The target was a DUF1330 domain-containing protein from Gammaproteobacteria, with this sequence: MTLLPVFLHIESSPNLQESQAFQQYIGLAPQLMQQYGGVPIASYDVEEALDGGRSPKAFVVVSFPDREAIYAFFNDPAYQAIIPLRDKAFAHLRFFITSERI

Its site was a largely helical surface formed by two separate stretches of the chain. The binder was an antibody Fv, which started as: VH: EVQLVQSGAEVKKPGSSVKVSCKASGGNFSRHLQSWVRQAPGQGLEWMGVILPIFGFTNYAQKFQGRVTITADESTSTAYMELSSLRSEDTAVYYCARVEPNDFSLAYWGQGTLVTVSS VL: NFMLTQPHSVSESPGKTVTISCTRSSGSIRSSPVQWYQQRPGSAPTTVIYENNKRPSGVPDRFSGSIDSSSNSASLTISGLKTEDEADYYCQSFDYSLFTFVFGGGTKLTVL

Modelled complex:
Amino acid sequence: MTLLPVFLHIESSPNLQESQAFQQYIGLAPQLMQQYGGVPIASYDVEEALDGGRSPKAFVVVSFPDREAIYAFFNDPAYQAIIPLRDKAFAHLRFFITSERI
Amino acid sequence: EVQLVQSGAEVKKPGSSVKVSCKASGGNFSRHLQSWVRQAPGQGLEWMGVILPIFGFTNYAQKFQGRVTITADESTSTAYMELSSLRSEDTAVYYCARVEPNDFSLAYWGQGTLVTVSS
Amino acid sequence: NFMLTQPHSVSESPGKTVTISCTRSSGSIRSSPVQWYQQRPGSAPTTVIYENNKRPSGVPDRFSGSIDSSSNSASLTISGLKTEDEADYYCQSFDYSLFTFVFGGGTKLTVL
Repeated sequence: MTLLPVFLHIESSPNLQESQAFQQYIGLAPQLMQQYGGVPIASYDVEEALDGGRSPKAFVVVSFPDREAIYAFFNDPAYQAIIPLRDKAFAHLRFFITSERI
Repeated sequence: EVQLVQSGAEVKKPGSSVKVSCKASGGNFSRHLQSWVRQAPGQGLEWMGVILPIFGFTNYAQKFQGRVTITADESTSTAYMELSSLRSEDTAVYYCARVEPNDFSLAYWGQGTLVTVSS
Repeated sequence: NFMLTQPHSVSESPGKTVTISCTRSSGSIRSSPVQWYQQRPGSAPTTVIYENNKRPSGVPDRFSGSIDSSSNSASLTISGLKTEDEADYYCQSFDYSLFTFVFGGGTKLTVL
């Protein structure tokens, strides 16, 4: 039986005035993701918003074994404890659970 | 069940340092914020600082910045608070407390450690 | 950064109701959950209210918490006062921008 992987898609823009909080968060959160099988598989810098609207600065895609692993990551007490750092570190941040279209 | 047991009372001279320990049992020590709060005789609660043991992440109240150091030993589930350059005003009961991540409440408290600073 | 201000003391007779206020100096009281702790002489504080209005297991329902956006304050209400309720009471919240814990100055409750 083959399980299809799930992905965490992340849209982000750093808060440049809070570079310390940003550096602290990006040094911590990936370690926790790894404990749940999270593996970054793609990272993109946004060069231009073609629709003229507001644009994140980056997209990151993290592979997880299943959606329960993503939920467990977000519910980890250590992750929850650094959410204030996260909210300070980013001007824009969105998370999406996705799957490959068949 | 989370329990926090602190080291015993200490008498210190001005200018010295004190290091109070807080051993946790139950729960996941490494993944929870551990806070330190003191209370001078007849006074209110005064927050000193916090640590997240798994990362060694610390944050201190501005008043104690430069004098307080909070550390943790994950292998013994023990947090430490060290306060240097002690003065008589530092005479207080020092508490450790575990932080709940949802609301940042101090859900579990140690029994307190009296530190007396006198010549 | 903000402060939490409490009255220094309140008193009331057994069986009556008392309310202890906790006023936030800047930013909205709704921005952070408010906790209330009870401390008896010689003991560590214990939680009587968390997340504005929730009671831990074992805390009597005569303890209640509320918040009021118009006065930018939280309140601890104790009905049916008993002599064992005589204690110091502290409100507490968290400053997400500074990553700091903020306590009110404490309120001494006397039950006459």

Residues are numbered sequentially along each chain, not by an antibody scheme, and binder residues are marked VH or VL. All structures and binding outcomes here were predicted by computer, not measured.

In the starting model, CDR-H1 lay against target Gln35, Asp76, Pro77, Ala78 and Ala81, while CDR-H2 met Leu28 and Leu85. CDR-H3 covered target Pro77, Gln80 and Pro84, and CDR-L3 reached Pro84, Leu85 and Lys88. Each round tested one substitution on the best design so far.

In round 1, the binder was changed by VH Asn102→Phe, at a CDR-H3 residue that only grazed target Gln80. What followed was an impairment of predicted binding, and the starting design was kept. The variant could not be placed reliably on the target, so its contacts offered no explanation. A large nonpolar ring may have been hard to accommodate where a small amide had sat.

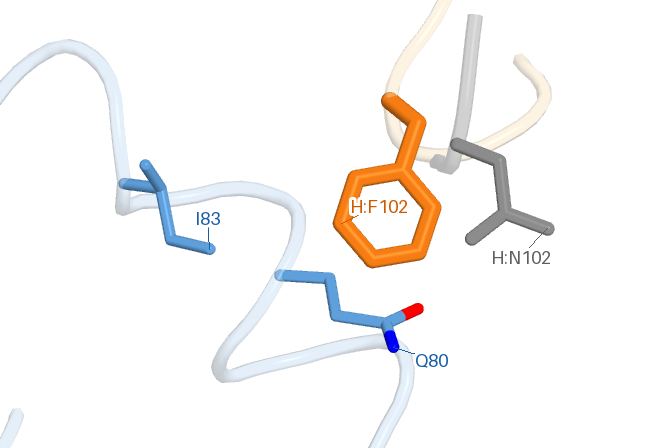
VH Asn102→Phe near target Gln80 and Ile83, with the old side chain in gray, the new one in orange and target residues in blue. In every panel, a dashed line is a polar contact in that particular model; the text follows the consensus of the predictions, so the two can differ.

Round 2 tested VH Phe55→Leu in CDR-H2, where the phenylalanine rested against target Leu28. The substitution strongly favored predicted binding and was carried forward. The leucine kept the contact with target Leu28 and added Gln31, Leu32 and Ile82, while nearby VH Phe57 also reached Leu28. Both side chains are hydrophobic, so the difference probably lay in shape: a branched leucine could settle between the helices where a broad, rigid ring could not.

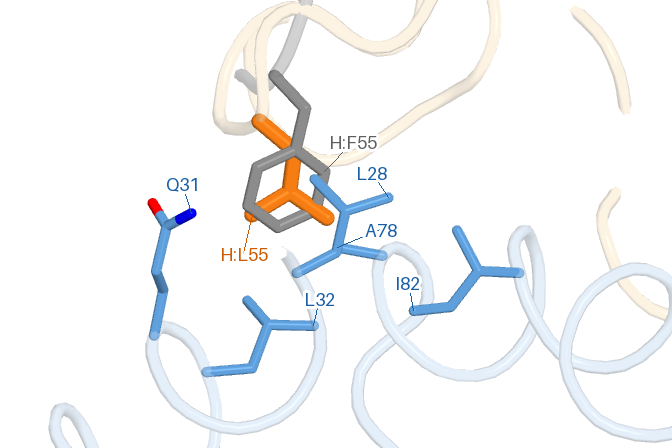
VH Phe55→Leu among target Leu28, Gln31, Leu32, Ala78 and Ile82.

Round 3 brought VL Phe99→Met to CDR-L3, replacing a ring that lay against target Pro84. This left the Fv an about equally good binder in the prediction, and phenylalanine was retained. Methionine touched both Pro84 and Leu85 of the target. Its long, flexible, nonpolar side chain apparently covered this patch about as well as an aromatic ring.

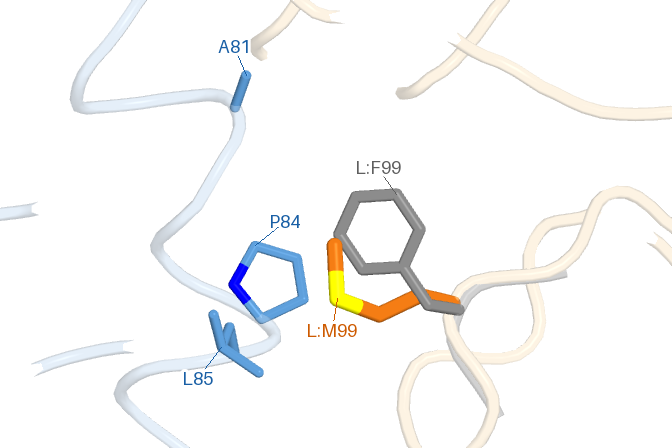
VL Phe99→Met beside target Ala81, Pro84 and Leu85.

Round 4 assessed VH Phe57→Gln, at a CDR-H2 residue that bridged target Leu28 and Leu85. Predicted binding was far weaker than that of the best design so far, and the variant was dropped. No dependable bound structure emerged. A polar amide was probably a poor replacement for a ring lying across two leucines, whose side chains offer no hydrogen-bond partners.

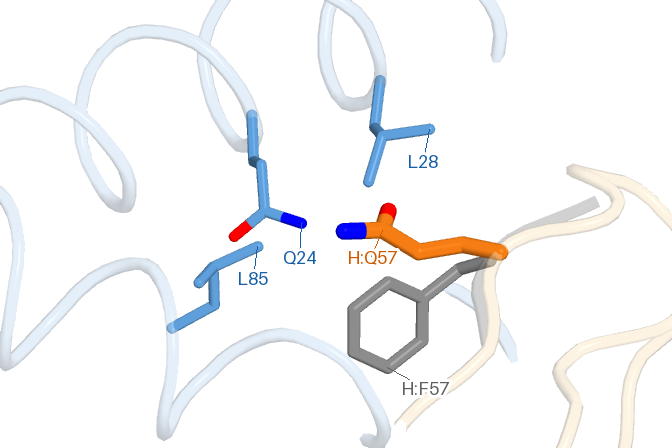
VH Phe57→Gln, overlaid on the earlier design's pose, with target Gln24, Leu28 and Leu85.

In round 5, VH His32→Tyr altered a CDR-H1 residue in contact with target Pro77. With this substitution, predicted binding went up, and the tyrosine joined VH Leu55 in the best design so far. It touched the same proline, while VH Pro101 gained a contact with target Ala81 and VH Arg31 lost its packing against Ala78. Aromatic rings often stack well on proline, and the larger tyrosine may have done so better, although the neighboring shifts could also have contributed.

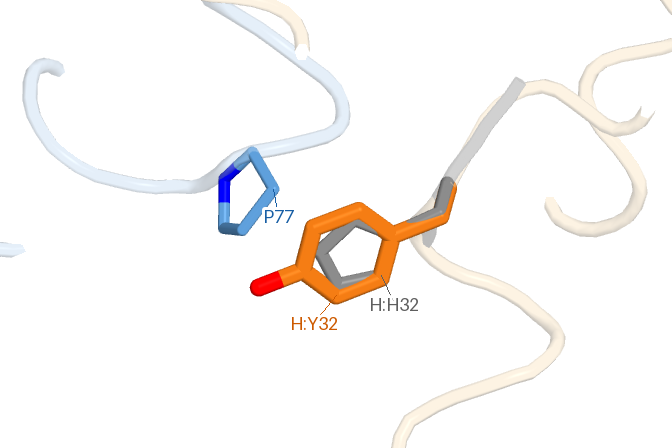
VH His32→Tyr next to target Pro77.

In round 6, the binder was changed by VH Leu55→Phe, which put the starting residue back where leucine touched target Leu28, Gln31, Leu32 and Ile82. A large impairment of computed binding followed, so leucine stayed. The ring reached only target Leu28, and VH Phe57 lost its own contact with that residue. This mirrored round 2, suggesting that the preference for leucine's shape held with VH Tyr32 present.

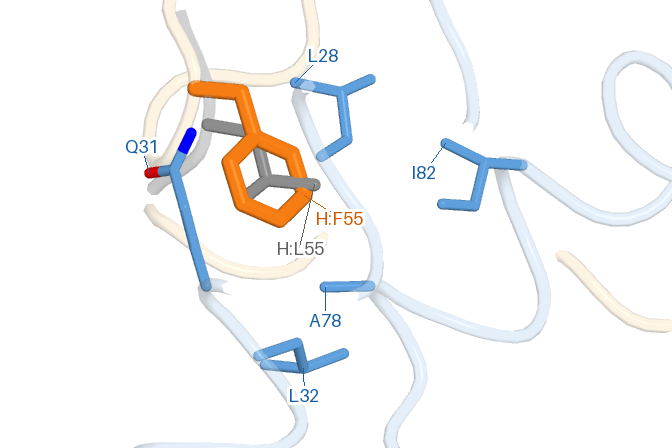
VH Leu55→Phe among target Leu28, Gln31, Leu32, Ala78 and Ile82.

Round 7 tried VH Arg31→His in CDR-H1. The arginine hydrogen-bonded to target Gln35, lay against Asp76 in a salt bridge, and shared a backbone-to-backbone hydrogen bond with Ala78. Applied to the best design so far, the substitution was roughly neutral for predicted binding and was not adopted. Histidine gave up the salt bridge and the Gln35 bond, but it touched and hydrogen-bonded to Asp76 and kept the backbone link. VH Ile54 also came against target Gln35. These replacements plausibly made up for the losses.

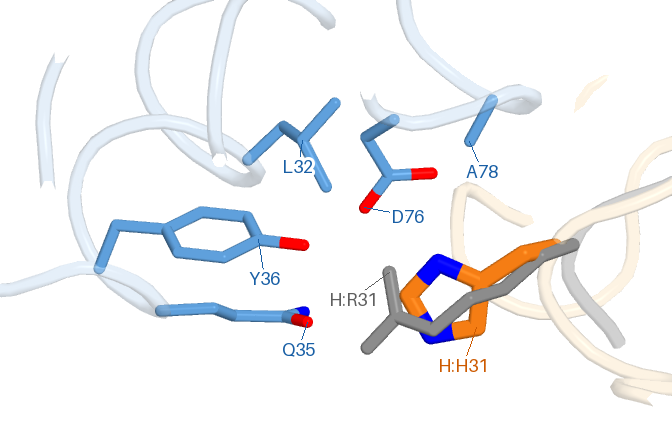
VH Arg31→His with target Leu32, Gln35, Tyr36, Asp76 and Ala78.

Round 8 made VH Leu55→Ser, again at the residue nestled among target Leu28, Gln31, Leu32 and Ile82. It left the Fv a much weaker predicted binder and was discarded. Serine retained only the Leu28 contact. VH Phe57 shifted from target Leu28 to Gln24, and VH Arg31 regained its packing on Ala78. Being smaller than phenylalanine was evidently not enough, as the short, polar serine probably left a hydrophobic hollow unfilled.

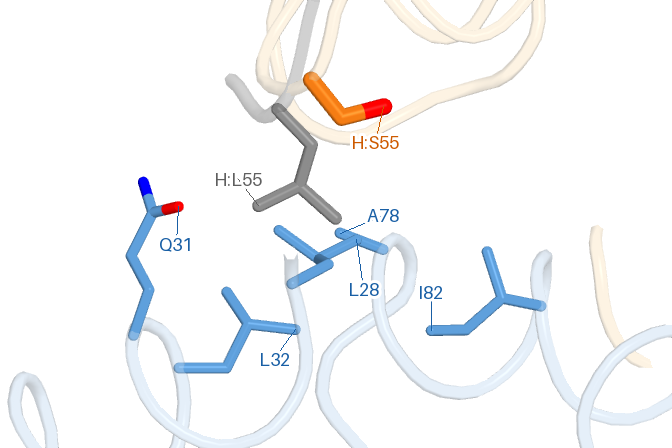
VH Leu55→Ser among target Leu28, Gln31, Leu32, Ala78 and Ile82.

The variant assessed in round 9 was VH Phe57→Thr, which replaced the ring spanning target Leu28 and Leu85. Its modelled binding was far weaker than that of the best design so far, and phenylalanine remained. The bound arrangement was too uncertain to interpret. Threonine has a nonpolar methyl group, but it was likely too short to reach both leucines.

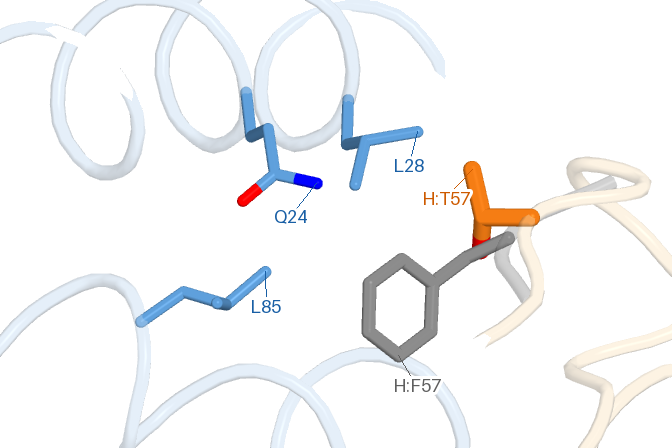
VH Phe57→Thr, overlaid on the earlier design's pose, with target Gln24, Leu28 and Leu85.

Round 10 introduced VH Leu52→His in CDR-H2, where the leucine sat against target Ala78. When this change was made, predicted binding went down sharply, and it was not kept. The model settled on no trustworthy complex. Alanine presents only a methyl group, which presumably suited an aliphatic neighbor better than a polar ring needing hydrogen-bond partners.

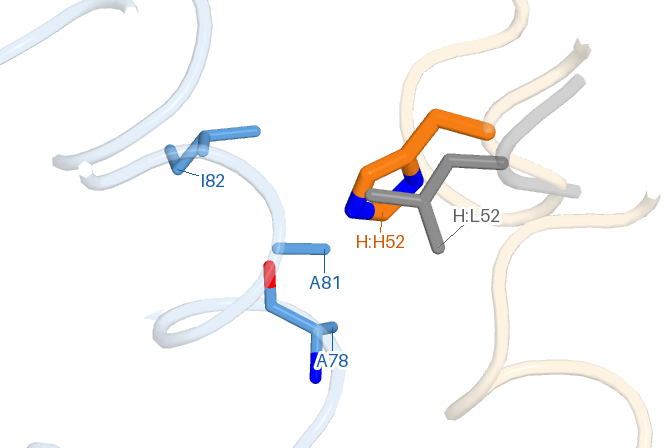
VH Leu52→His, overlaid on the earlier design's pose, with target Ala78, Ala81 and Ile82.

In round 11, the binder was changed by VH Phe57→Asn, at the contact with target Leu28 and Leu85. The result was a severe impairment of predicted binding, and the best design so far stood. Here too, the Fv had no reliable placement. Glutamine, threonine and asparagine differ in length and branching yet fared alike, which pointed to the loss of a broad nonpolar surface as the common cause.

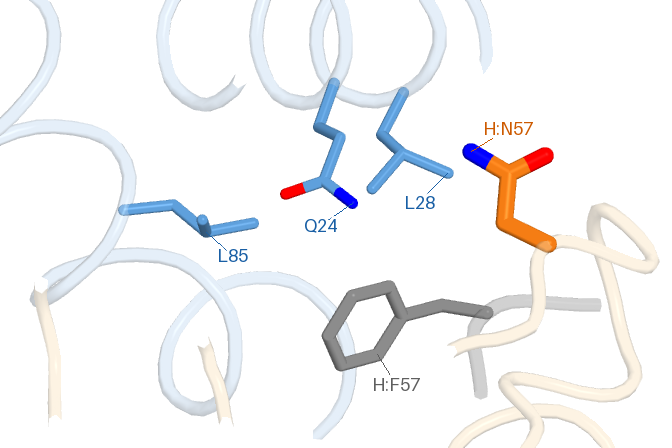
VH Phe57→Asn near target Gln24, Leu28 and Leu85.

Round 12 tested VH Ile54→Trp, at a CDR-H2 residue that only brushed target Gln35 and Ala78. Applied to the best design so far, it strongly disfavored computed binding and was set aside. Tryptophan made contacts of its own with target Gln31, Leu32 and Gln35, and VH Arg31 packed against Ala78 again. However, VH Leu55 lost target Leu32 and Ile82. The bulky indole seemed to gain its contacts by displacing a more valuable neighbor.

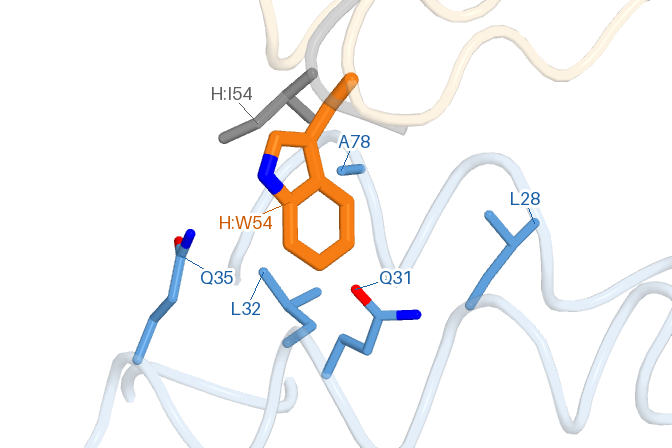
VH Ile54→Trp with target Leu28, Gln31, Leu32, Gln35 and Ala78.

In round 13, VH Arg31→Tyr replaced the arginine that paired with target Asp76 and hydrogen-bonded to Gln35 and the Ala78 backbone. This left the Fv a far weaker binder in the prediction, so arginine was kept. No new contacts could be assigned with confidence. Since histidine had been tolerated without a salt bridge, lost charge alone was an unlikely explanation. Tyrosine's longer, rigid side chain may have been unable to fit while bonding to Asp76.

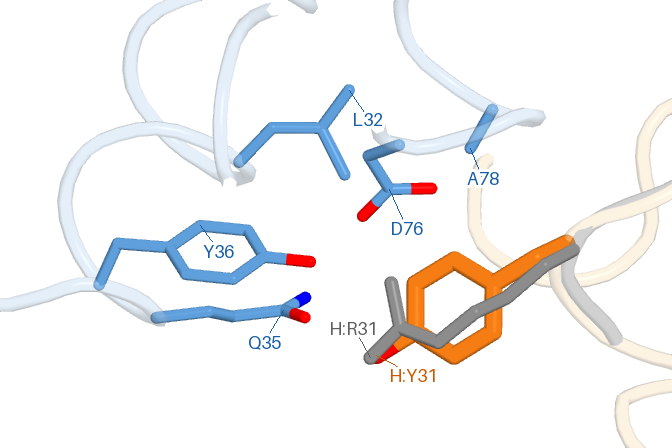
VH Arg31→Tyr, overlaid on the earlier design's pose, with target Gln35, Tyr36, Asp76 and Ala78.

Round 14 assessed VL Phe99→Thr, where the ring at this stage touched both target Pro84 and Leu85. Predicted binding was much weaker than that of the best design so far, and the variant was dropped. Threonine reached only Pro84. The losses extended to the other chain, as VH Leu55 parted from target Ile82 and VH Phe57 from Leu85. Together with the methionine result, this suggested that a long or large nonpolar residue here helped keep CDR-H2 seated.

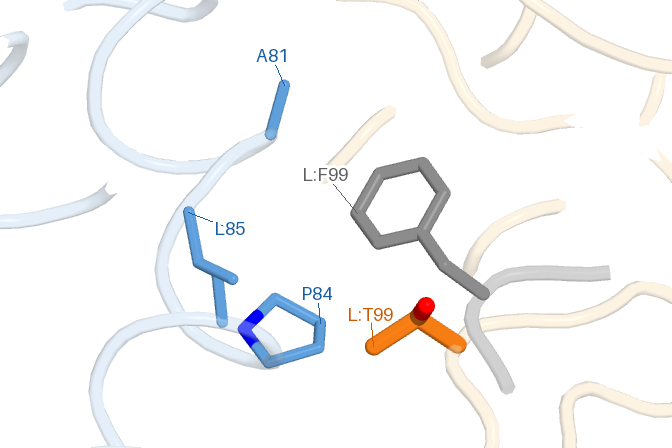
VL Phe99→Thr beside target Ala81, Pro84 and Leu85.

Round 15 made VL Tyr96→Lys in CDR-L3, where the tyrosine leaned on target Pro84. With lysine in place, predicted binding went up, and the substitution was carried forward. The lysine only skimmed Pro84 and formed no new interaction, so the contacts did not explain the gain. The ring may have been dispensable because VL Phe94, VL Phe99 and VH Phe104 also surrounded that proline.

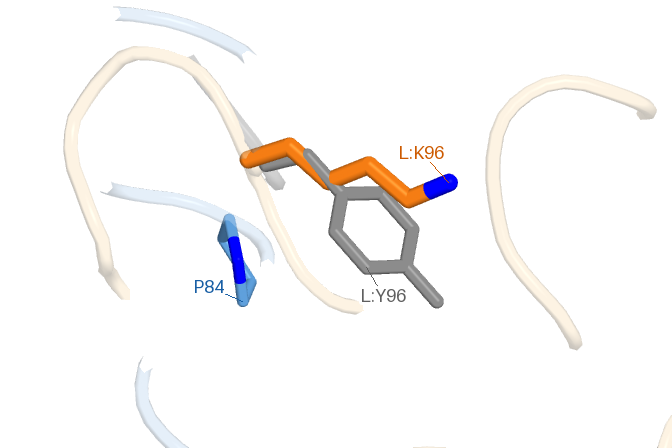
VL Tyr96→Lys next to target Pro84.

In round 16, the binder was changed by VH Gln34→Ile, at a CDR-H1 position with no consistent target contact. There was essentially no net effect on predicted binding, and glutamine was retained. Isoleucine did not engage the target either, which probably explained why the change in polarity mattered so little.

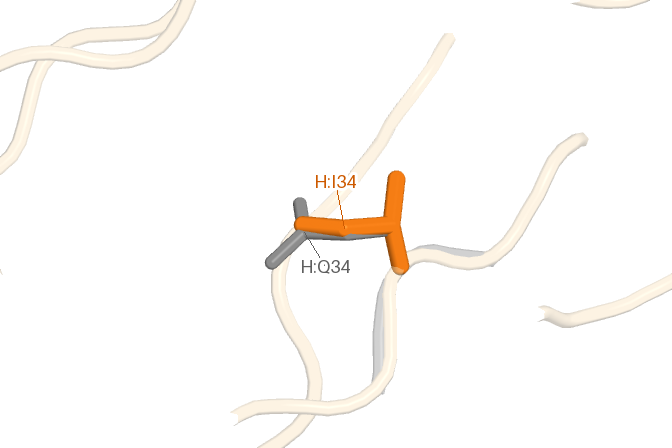
VH Gln34→Ile, with no target residue close enough to be drawn.

The best design overall combined VH Phe55→Leu, VH His32→Tyr and VL Tyr96→Lys. It had a confidently modelled interface and was predicted to bind far better than the start. Its sequence was: VH: EVQLVQSGAEVKKPGSSVKVSCKASGGNFSRYLQSWVRQAPGQGLEWMGVILPILGFTNYAQKFQGRVTITADESTSTAYMELSSLRSEDTAVYYCARVEPNDFSLAYWGQGTLVTVSS VL: NFMLTQPHSVSESPGKTVTISCTRSSGSIRSSPVQWYQQRPGSAPTTVIYENNKRPSGVPDRFSGSIDSSSNSASLTISGLKTEDEADYYCQSFDKSLFTFVFGGGTKLTVL

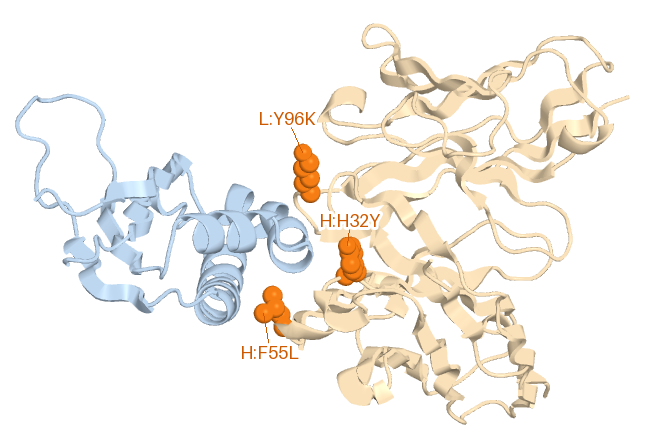
The whole final complex, with the target in pale blue, the binder in pale orange and the side chains that differ from the start as orange spheres.

Against this target, the predictions favored well-fitted hydrophobic side chains in CDR-H2 and CDR-L3. These were leucine at VH 55 among target Leu28, Gln31, Leu32 and Ile82, phenylalanine at VH 57 across Leu28 and Leu85, leucine at VH 52 on Ala78, and phenylalanine or methionine at VL 99 over Pro84 and Leu85. Around that core, they favored arginine or histidine at VH 31 to engage target Asp76, tyrosine over histidine at VH 32 against Pro77, and lysine over tyrosine at VL 96. VH Leu33, Pro101 and Phe104 and VL Phe94 and Ser97 also contacted the target but were never varied.

The predictions disfavored short or polar replacements in the hydrophobic core, along with tyrosine at VH 31, tryptophan at VH 54 and phenylalanine at VH 55 or VH 102. Extra bulk was no general route to better predicted binding, least of all where it drew VH Leu55 away from target Leu32 and Ile82.